Shaping a nanobody against a bacterial nucleotidyltransferase

An aspartate on a helix near the target's C-terminus stands out at this site, carrying a negative charge beside a hydrophobic leucine and phenylalanine. The target is a nucleotidyltransferase family protein from a Deltaproteobacteria bacterium, and the binder is a 115-residue nanobody. All structures and binding outcomes here are computed predictions, with nothing measured.

Target sequence: MKVGAVILAAGQGTRLGGVAKAMLRTGHETYLARIARIARLATATRIVVVVGRPHGHEVGDAARGLDLGVIVNPLPERGMASSVALGFSAMREYDLDAAWLWPVDHPNVELRTLETLMAALGSYDVAQPRFAGRGGHPPLIARSLWKKLQACGHLDGGARAVIQGAYVNAVTVDDNAVVRDIDTAADLAGFH

Starting nanobody: EVQLVESGGGLVQAGESLRLSCAASGSLDDIILMGWYRQPPGKQREGVAAILVGGEIKYAESVKGRFAISKANAKNTVYLQMNSLRPEDTAVYYCKVNTGDGKYWGQGTQVTVSS

The predicted pose of the binder on its target:
């Protein structure tokens, strides 16, 4: 099975305290570097990162230093579906069977989780990880669904709707990183 | 794994000052947030002050201008200077640290402000 990865690093949820989440570290590597490394260990041959304007240039430069493709979303305020559409439009240019949809704020997903999902894809449109009854990231998305993901870019919540309406294998994994985003929004509620 | 130890709580009179400290130890790479939260008697825990990874500082509206959060360079210690204390500041104060690996809480330190 030939796989790629679309890393989502655009929009409001991708920055924290003026710092791009992609550039935060987990251990001795950036979130972006870890995601790229784990995806490559899981045999991904084409990896692209979708960045936003105006603040995505740092992430784009880091991605190029890791030999990743870079796609600029000029209007990330249109929502995550627009970034997904751009990423999967680029993936369609390659001879690939499936691709990861990987939000940058889930950097700690383990290689064994990816390997489990690849084995579980079969004839499904999506293999999605689940931890403790909660659906998580990154889903592995079969090529058969990519045209629909590309077409939903103008619809708020459209990527989620396409995935939820597809033929999904919900795969229980022992990896809490699939549901644990690096987000402080709840922790900062009530601050000014 | 991260361990947090608060100190500096106690009983003070309204209008007085108190300084809390939180010493963090363990695996402290990749700190995302260091902050102070409090639980007043019979109420839910609420945020007081936080320092974010980029250096941005945030306060609850009720403490702005009276409280100051700071951290010691190289000591992994965060402080809360509490000035002009009021009886409604009475609470258990908790240190919190978020890292790439998890969210960690201290055991809490009691602050009691008498009128």
């Amino acid at each position: 099975m030939k796989v790629g990865a679309v890393i989502l690093a655009a929009g409001q949820g991708t920055r924290l305290g003026g710092v791009a989440k992609a550039m935060l570290r987990t251990g001795h590597e950036t979130y972006l570097a870890r995601i790229a490394r784990i995806a490559r260990l899981a045999t991904a041959t084409r990896i692209v990162v979708v960045v936003g304007r105006p603040h995505g240039h740092e992430v784009g430069d880091a991605a190029r230093g890791l030999d990743l493709g870079v796609i600029v979303n000029p209007l990330p305020e249109r929502g995550m579906a627009s970034s997904v559409a751009l990423g999967f439009s680029a993936m369609r240019e390659y001879d690939l069977d499936a691709a990861w949809l990987w939000p940058v704020d889930h950097p700690n997903v383990e290689l064994r989780t990816l390997e489990t999902l690849m084995a579980a894809l079969g004839s499904y449109d999506v293999a999605q990880p689940r931890f403790a009854g909660r659906g998580g990231h990154p889903p592995l998305i079969a090529r058969s669904l990519w045209k629909k993901l590309q077409a939903c870019g103008h619809l708020d919540g459209g990527a989620r709707a396409v995935i939820q309406g597809a033929y999904v294998n919900a795969v229980t994994v022992d990896d809490n990183a699939v549901v644990r985003d690096i987000d402080t929004a709840a922790d900062l509620a009530g601050f000014h | 794994e991260v361990q947090l130890v608060e100190s500096g709580g106690g009983l003070v009179q309204a209008g007085e000052s108190l300084r809390l400290s939180c010493a963090a130890s363990g695996s402290l790479d990749d700190i995302i947030l260091m902050g102070w939260y409090r639980q007043p008697p019979g109420k839910q825990r609420e945020g007081v002050a936080a320092i974010l990874v980029g250096g941005e500082i945030k306060y609850a509206e009720s403490v702005k201008g009276r409280f100051a959060i700071s951290k010691a360079n190289a000591k992994n210690t965060v402080y809360l200077q509490m000035n002009s204390l009021r009886p409604e500041d009475t609470a258990v104060y908790y240190c919190k640290v978020n890292t790439g690996d998890g969210k960690y809480w201290g055991q809490g330190t009691q602050v009691t402000v008498s009128s």

Numbering runs sequentially along each chain, without an antibody scheme. Every mutation is in the binder.

What does Leu52→Phe do in CDR2, where the leucine rests against target Gly17 and Leu188? It is predicted to diminish binding. No reliable pose emerges, but the ring may be too bulky for this space.

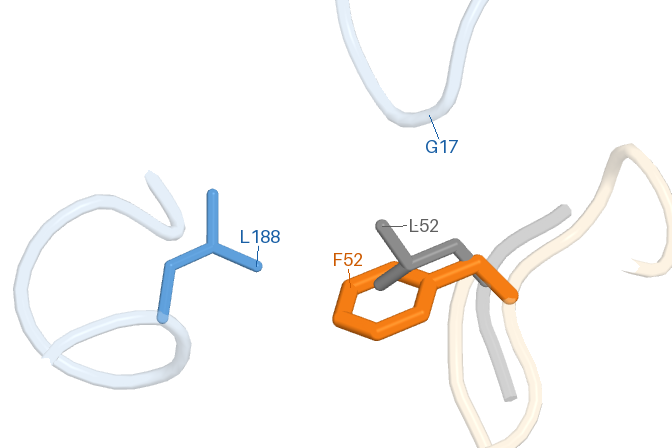
Leu52→Phe near Gly17 and Leu188, with the old side chain gray, the new one orange and target residues blue. Here and below, any dashes link polar atoms that lie close in one sampled model; the text follows the consensus of the predictions, so the two can differ.

How does Lys58→Phe fare, replacing a CDR2 lysine that lies along target Leu188 and Phe191? Predicted binding is probably weaker. The variant's placement is uncertain, though a flexible chain may fit this surface better than a rigid ring.

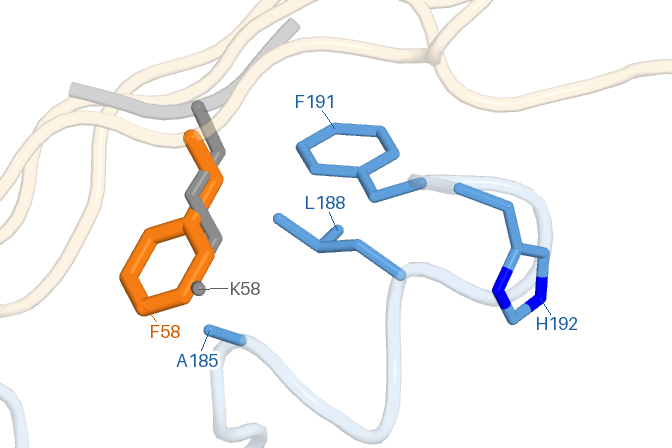
Lys58→Phe with target Ala185, Leu188, Phe191 and His192.

What about Gly54→Leu, at a CDR2 glycine that only grazes target Gly17 and Val19? The result is a predicted loss, without a dependable pose. The turn may need glycine's flexibility or lack room for a large side chain.

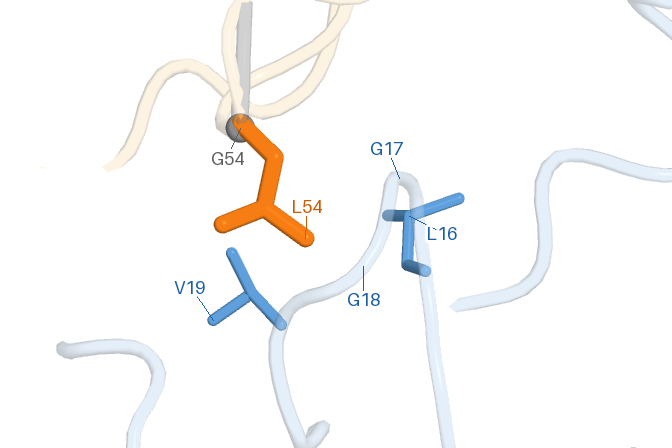
Gly54→Leu overlaid on the earlier pose, with target Leu16, Gly17, Gly18 and Val19.

What follows from Val53→Phe, Glu56→His and Asp101→Gln together? In CDR2, Val53 contacts target Leu16 and Leu24 and Glu56 skims Gly17, while CDR3's Asp101 just reaches target Arg180. Predicted binding is weaker. The complex is unresolved, and no single mutation can be blamed.

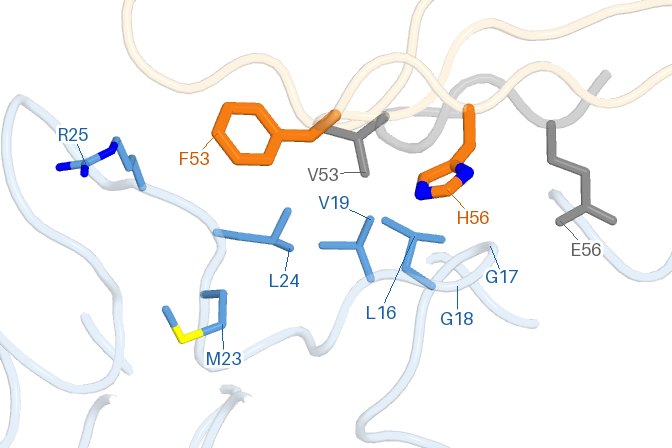
Val53→Phe and Glu56→His near target Leu16, Gly17 and Leu24.

How does Ala50→Glu affect CDR2, where the alanine meets target Phe191? It is predicted to diminish binding, so the starting design still stands. No clear pose forms, plausibly because a longer, charged side chain sits poorly against the hydrophobic ring.

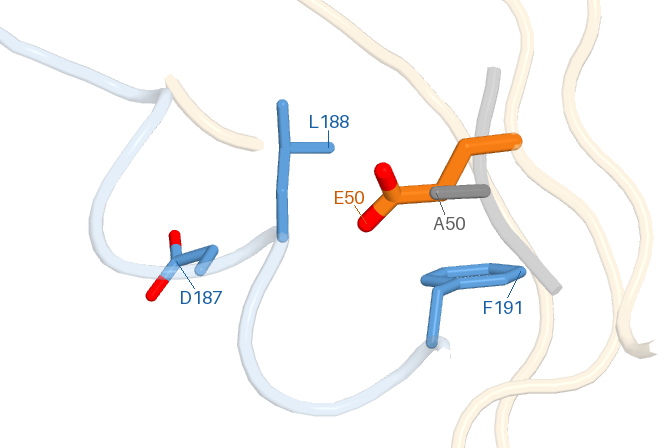
Ala50→Glu with target Asp187, Leu188 and Phe191.

What comes of Asp29→Ser, at a CDR1 position with no lasting target contact? It brings a predicted gain and becomes the best design so far. Ser29 hydrogen-bonds to the backbone of target Gly27, binder Leu28 settles against that glycine, and binder Asp30 bonds to the backbone of target Arg25. The small, neutral serine seems to help the two loops fit together.

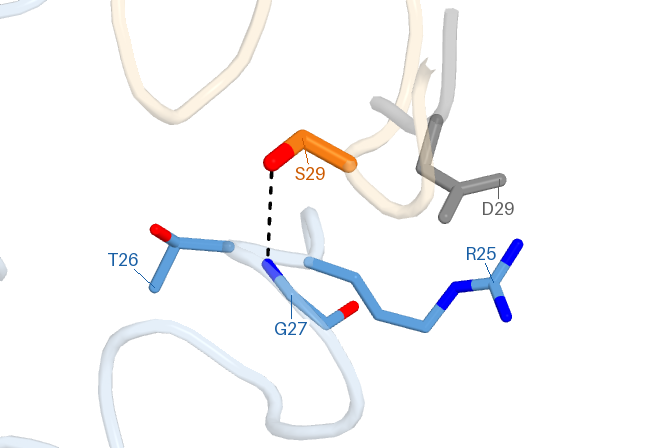
Asp29→Ser beside target Arg25, Thr26 and Gly27.

With Ser29 in place, what do Leu28→His, Ile32→His and Tyr59→Trp do? In CDR1, Leu28 touches target Gly27 and His28, and Ile32 touches target Leu16, Leu24 and Ile182. CDR2's Tyr59 shares a backbone hydrogen bond with target His192. Predicted binding is essentially unchanged, and the variant is set aside. Those contacts persist and His32 adds packing and a hydrogen bond with target Tyr31, so extra contacts need not mean a gain.

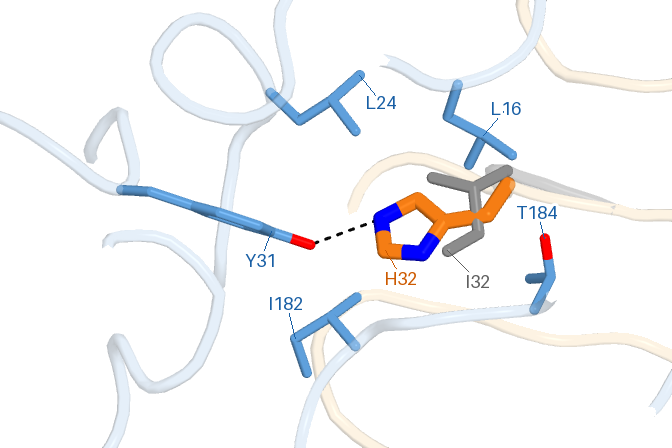
Ile32→His among target Leu16, Leu24, Tyr31, Ile182 and Thr184.

What if Tyr59→Lys joins Lys96→Tyr and Asp101→Gln? Tyr59 has its backbone bond to target His192, while in CDR3 Lys96 forms a salt bridge with target Asp187 and Asp101 brushes target Thr26, Asn108 and Arg180. The trio is predicted to boost binding and is carried forward. Tyr96 both lies against Asp187 and hydrogen-bonds to it, Gln101 contacts Asn108 and bonds through its backbone to Arg180, and Lys59 merely grazes target Phe191. Binder Asn98 gains a bond to the backbone of target Asp183, and CDR1's contacts shift. A closer CDR3 fit may explain the result, though no mutation is isolated.

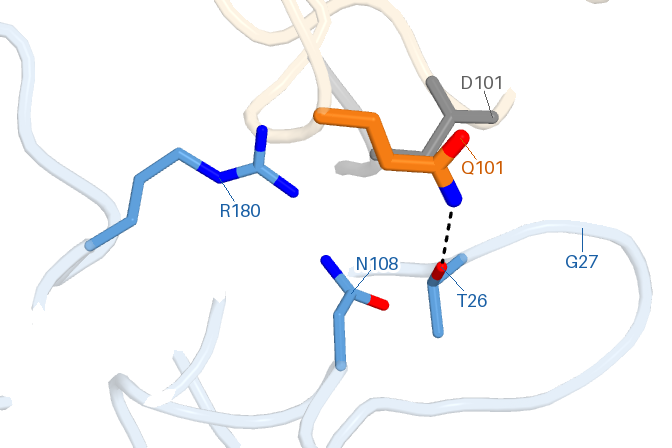
Asp101→Gln with target Thr26, Gly27, Asn108 and Arg180.

What happens with Glu56→Leu, where the glutamate lightly touches target Gly17 and Gly18? Predicted binding holds about level, and Glu56 stays. Leucine also only skims Gly17, suggesting a peripheral position.

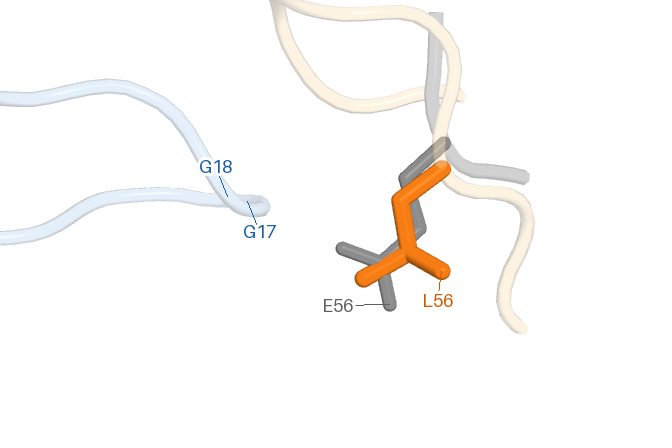
Glu56→Leu beside target Gly17 and Gly18.

How do Asp30→Thr, Ile32→Arg and Val53→Asn fare together? Asp30 now contacts target Thr26 and bonds to Gly27's backbone, Ile32 meets target Leu16 and Thr184, and Val53 meets target Leu24. The predicted loss is large, with no trustworthy pose. Making two hydrophobic contacts polar may contribute, as may losing the aspartate's bond.

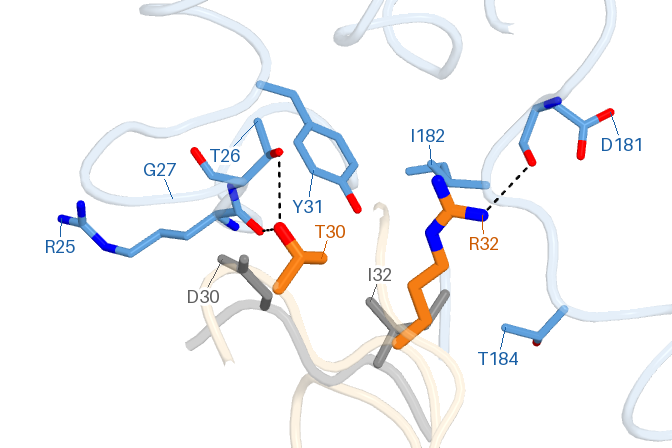
Ile32→Arg and Asp30→Thr near target Thr26, Gly27, Ile182 and Thr184.

What does Lys58→Asn do at the contact with target Leu188 and Phe191? Predicted binding is weaker. Asparagine touches both residues too, so the contacts do not explain it. Given the phenylalanine variant, lysine's combination of reach and flexibility may matter.

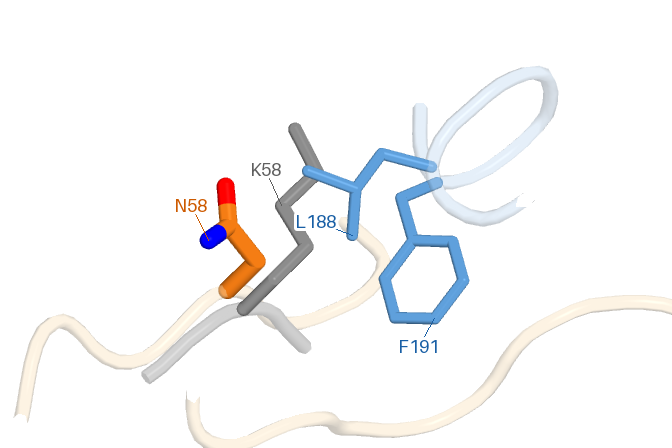
Lys58→Asn with target Leu188 and Phe191.

And Tyr96→Asp, replacing the ring that leans on and hydrogen-bonds to target Asp187? It is predicted to diminish binding sharply. Two negative charges now sit close together, so repulsion probably compounds the loss of tyrosine's contacts.

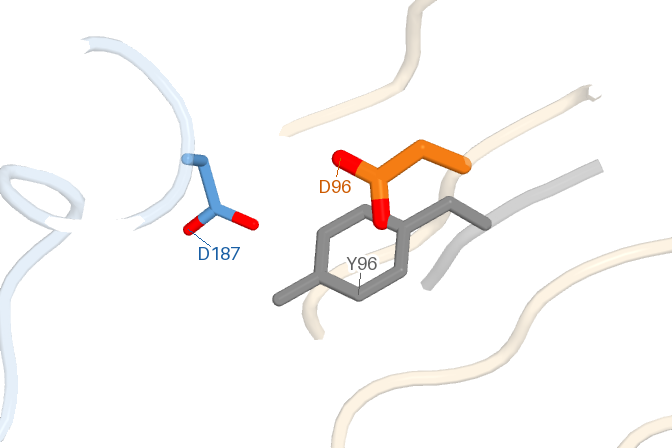
Tyr96→Asp beside target Asp187.

What comes of Leu33→Phe, at a CDR1 leucine nestled against target Thr184, Asp187 and Leu188? Predicted binding is much weaker. Phenylalanine keeps those partners, and new contacts appear elsewhere, but binder Ile32, Lys58 and Asn98 lose target Thr184, Leu188 and Asp183, respectively. The larger ring may push the surrounding interface out of register.

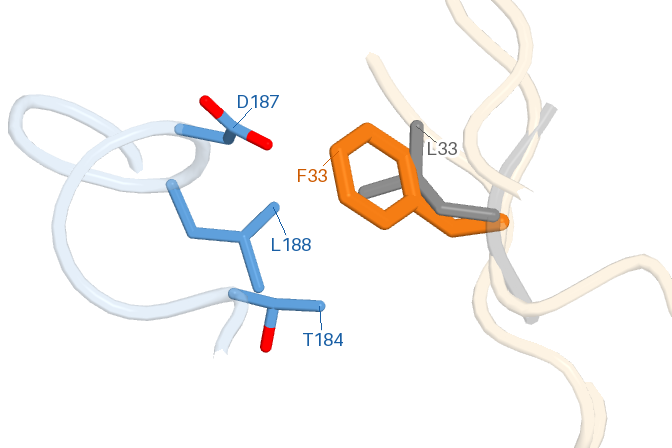
Leu33→Phe with target Thr184, Asp187 and Leu188.

How about Glu56→Ser with Asn98→Gln? Glu56 brushes target Gly17 and Gly18, while CDR3's Asn98 hydrogen-bonds to target Asp187 and the backbone of Asp183. A large predicted loss follows, and the pose is uncertain. Since position 56 tolerates leucine, the longer amide at 98 is the likelier cause, though it is not tested alone.

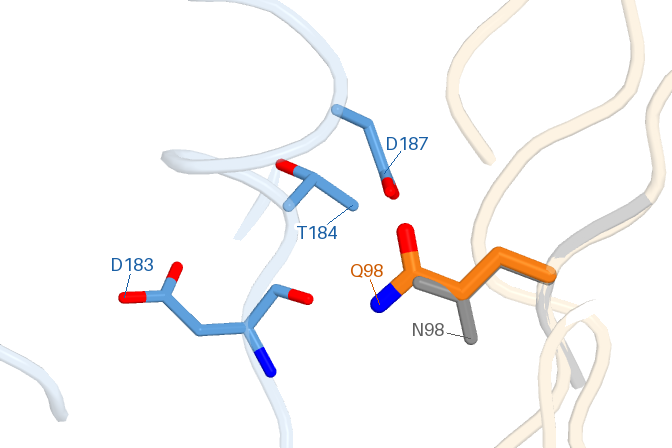
Asn98→Gln overlaid on the earlier pose, with target Asp183, Thr184 and Asp187.

What do Lys59→His and Gly100→Arg do, where Lys59 grazes target Phe191 and the backbone of CDR3's Gly100 bonds to target Arg180? They are predicted to diminish binding greatly. No convincing complex emerges. Arginine might crowd the loop or repel Arg180, but the two mutations cannot be separated.

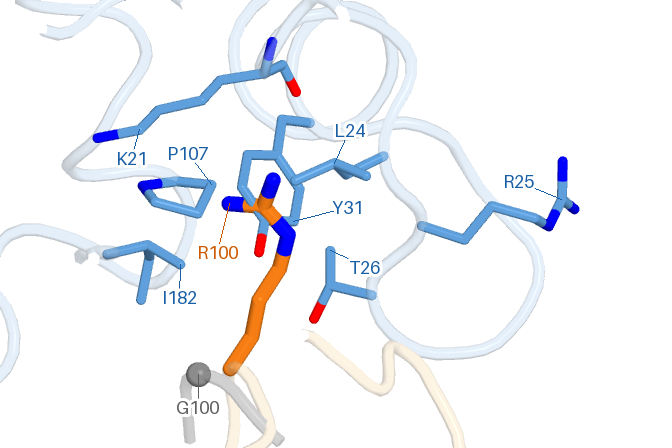
Gly100→Arg overlaid on the earlier pose, with target residues including Leu24, Tyr31, Pro107 and Ile182.

What about Val53→Ile with Gly102→Asp, where Val53 rests on target Leu24 and CDR3's Gly102 has no stable partner? Predicted binding is stronger, making this the best design so far. Ile53 lies against target Leu16, while Asp102 still lacks a steady contact. CDR1 regains Leu28's contact with target Gly27 and Asp30's bonds to target Arg25, at the expense of Asp30's previous contacts, and binder Asn98 releases target Asp183. A slightly larger aliphatic group may fit better, although an indirect effect of Asp102 is possible.

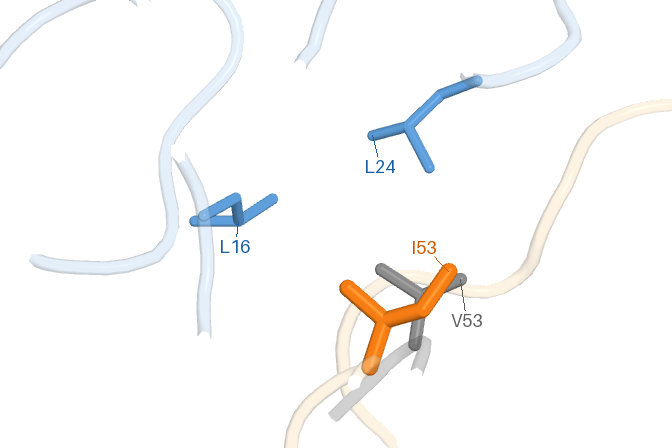
Val53→Ile with target Leu16 and Leu24.

How does Asn98→Arg fare, replacing a hydrogen-bond partner of target Asp187? It gives a predicted loss. Arginine forms a salt bridge with Asp187 and bonds to target Asp183's backbone, but binder Lys103 loses its own bridge to Asp187, Leu33 loses contact with it, and Gln101 trades its bond to target Arg180 for packing. The new charge pair appears to displace existing interactions.

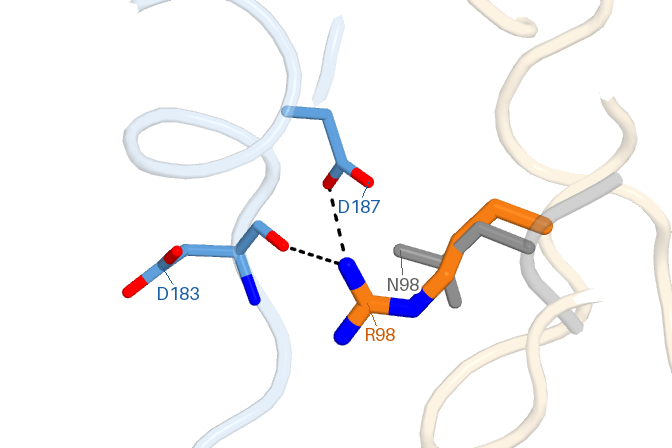
Asn98→Arg with target Asp183 and Asp187.

What follows from Asp30→Glu, Gly54→Ile and Tyr96→Arg? Asp30 bonds to the backbone of target Arg25, Gly54 skims target Gly17 and Val19, and Tyr96 holds target Asp187. Predicted binding is far weaker, with no reliable pose. Bulk at 54 echoes the earlier leucine variant, but any of the three could contribute.

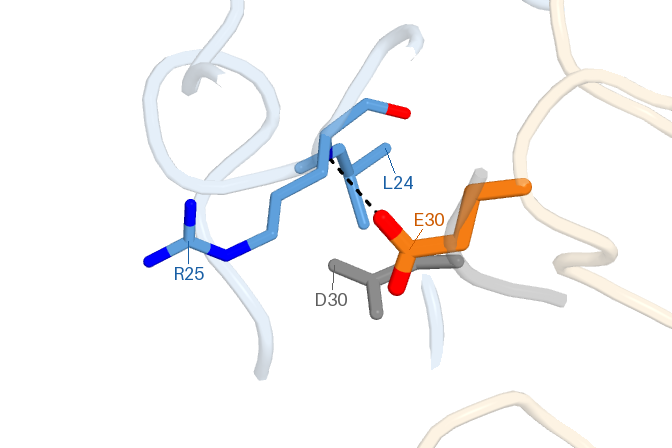
Asp30→Glu beside target Leu24 and Arg25.

The best design overall carries Asp29→Ser, Val53→Ile, Tyr59→Lys, Lys96→Tyr, Asp101→Gln and Gly102→Asp. Its predicted binding is far stronger than the starting design's, and its interface is modelled with moderate confidence.

Final nanobody: EVQLVESGGGLVQAGESLRLSCAASGSLSDIILMGWYRQPPGKQREGVAAILIGGEIKKAESVKGRFAISKANAKNTVYLQMNSLRPEDTAVYYCYVNTGQDKYWGQGTQVTVSS

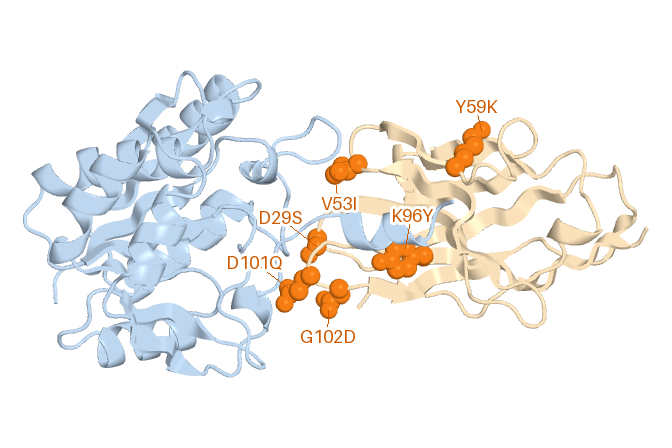
The final complex, with the target pale blue, the binder pale orange and side chains that differ from the start as orange spheres.

What, then, does this target want from a binder? The predictions favor surrounding target Asp187 with hydrogen bonds from binder Tyr96 and Asn98 and a salt bridge from Lys103, while framework Tyr37 holds its backbone. Against target Leu188 and Phe191, they favor modest hydrophobic side chains at binder Leu33, Ala50 and Leu52, plus the long chain of Lys58. Binder Ile32 and Ile53 supply aliphatic cover for target Leu16, the short polar Ser29 and Asp30 bond to the backbone at target Gly27 and Arg25, and binder Gln101 reaches target Asn108 and Arg180.

The predictions disfavor phenylalanine at binder positions 33 and 52, negative charge at 50 and 96, bulk at 54 and longer side chains at 98. Less directly, they support keeping Gly100. Overall they favor a close fit, since an added ring or salt bridge can cost more among its neighbors than it brings.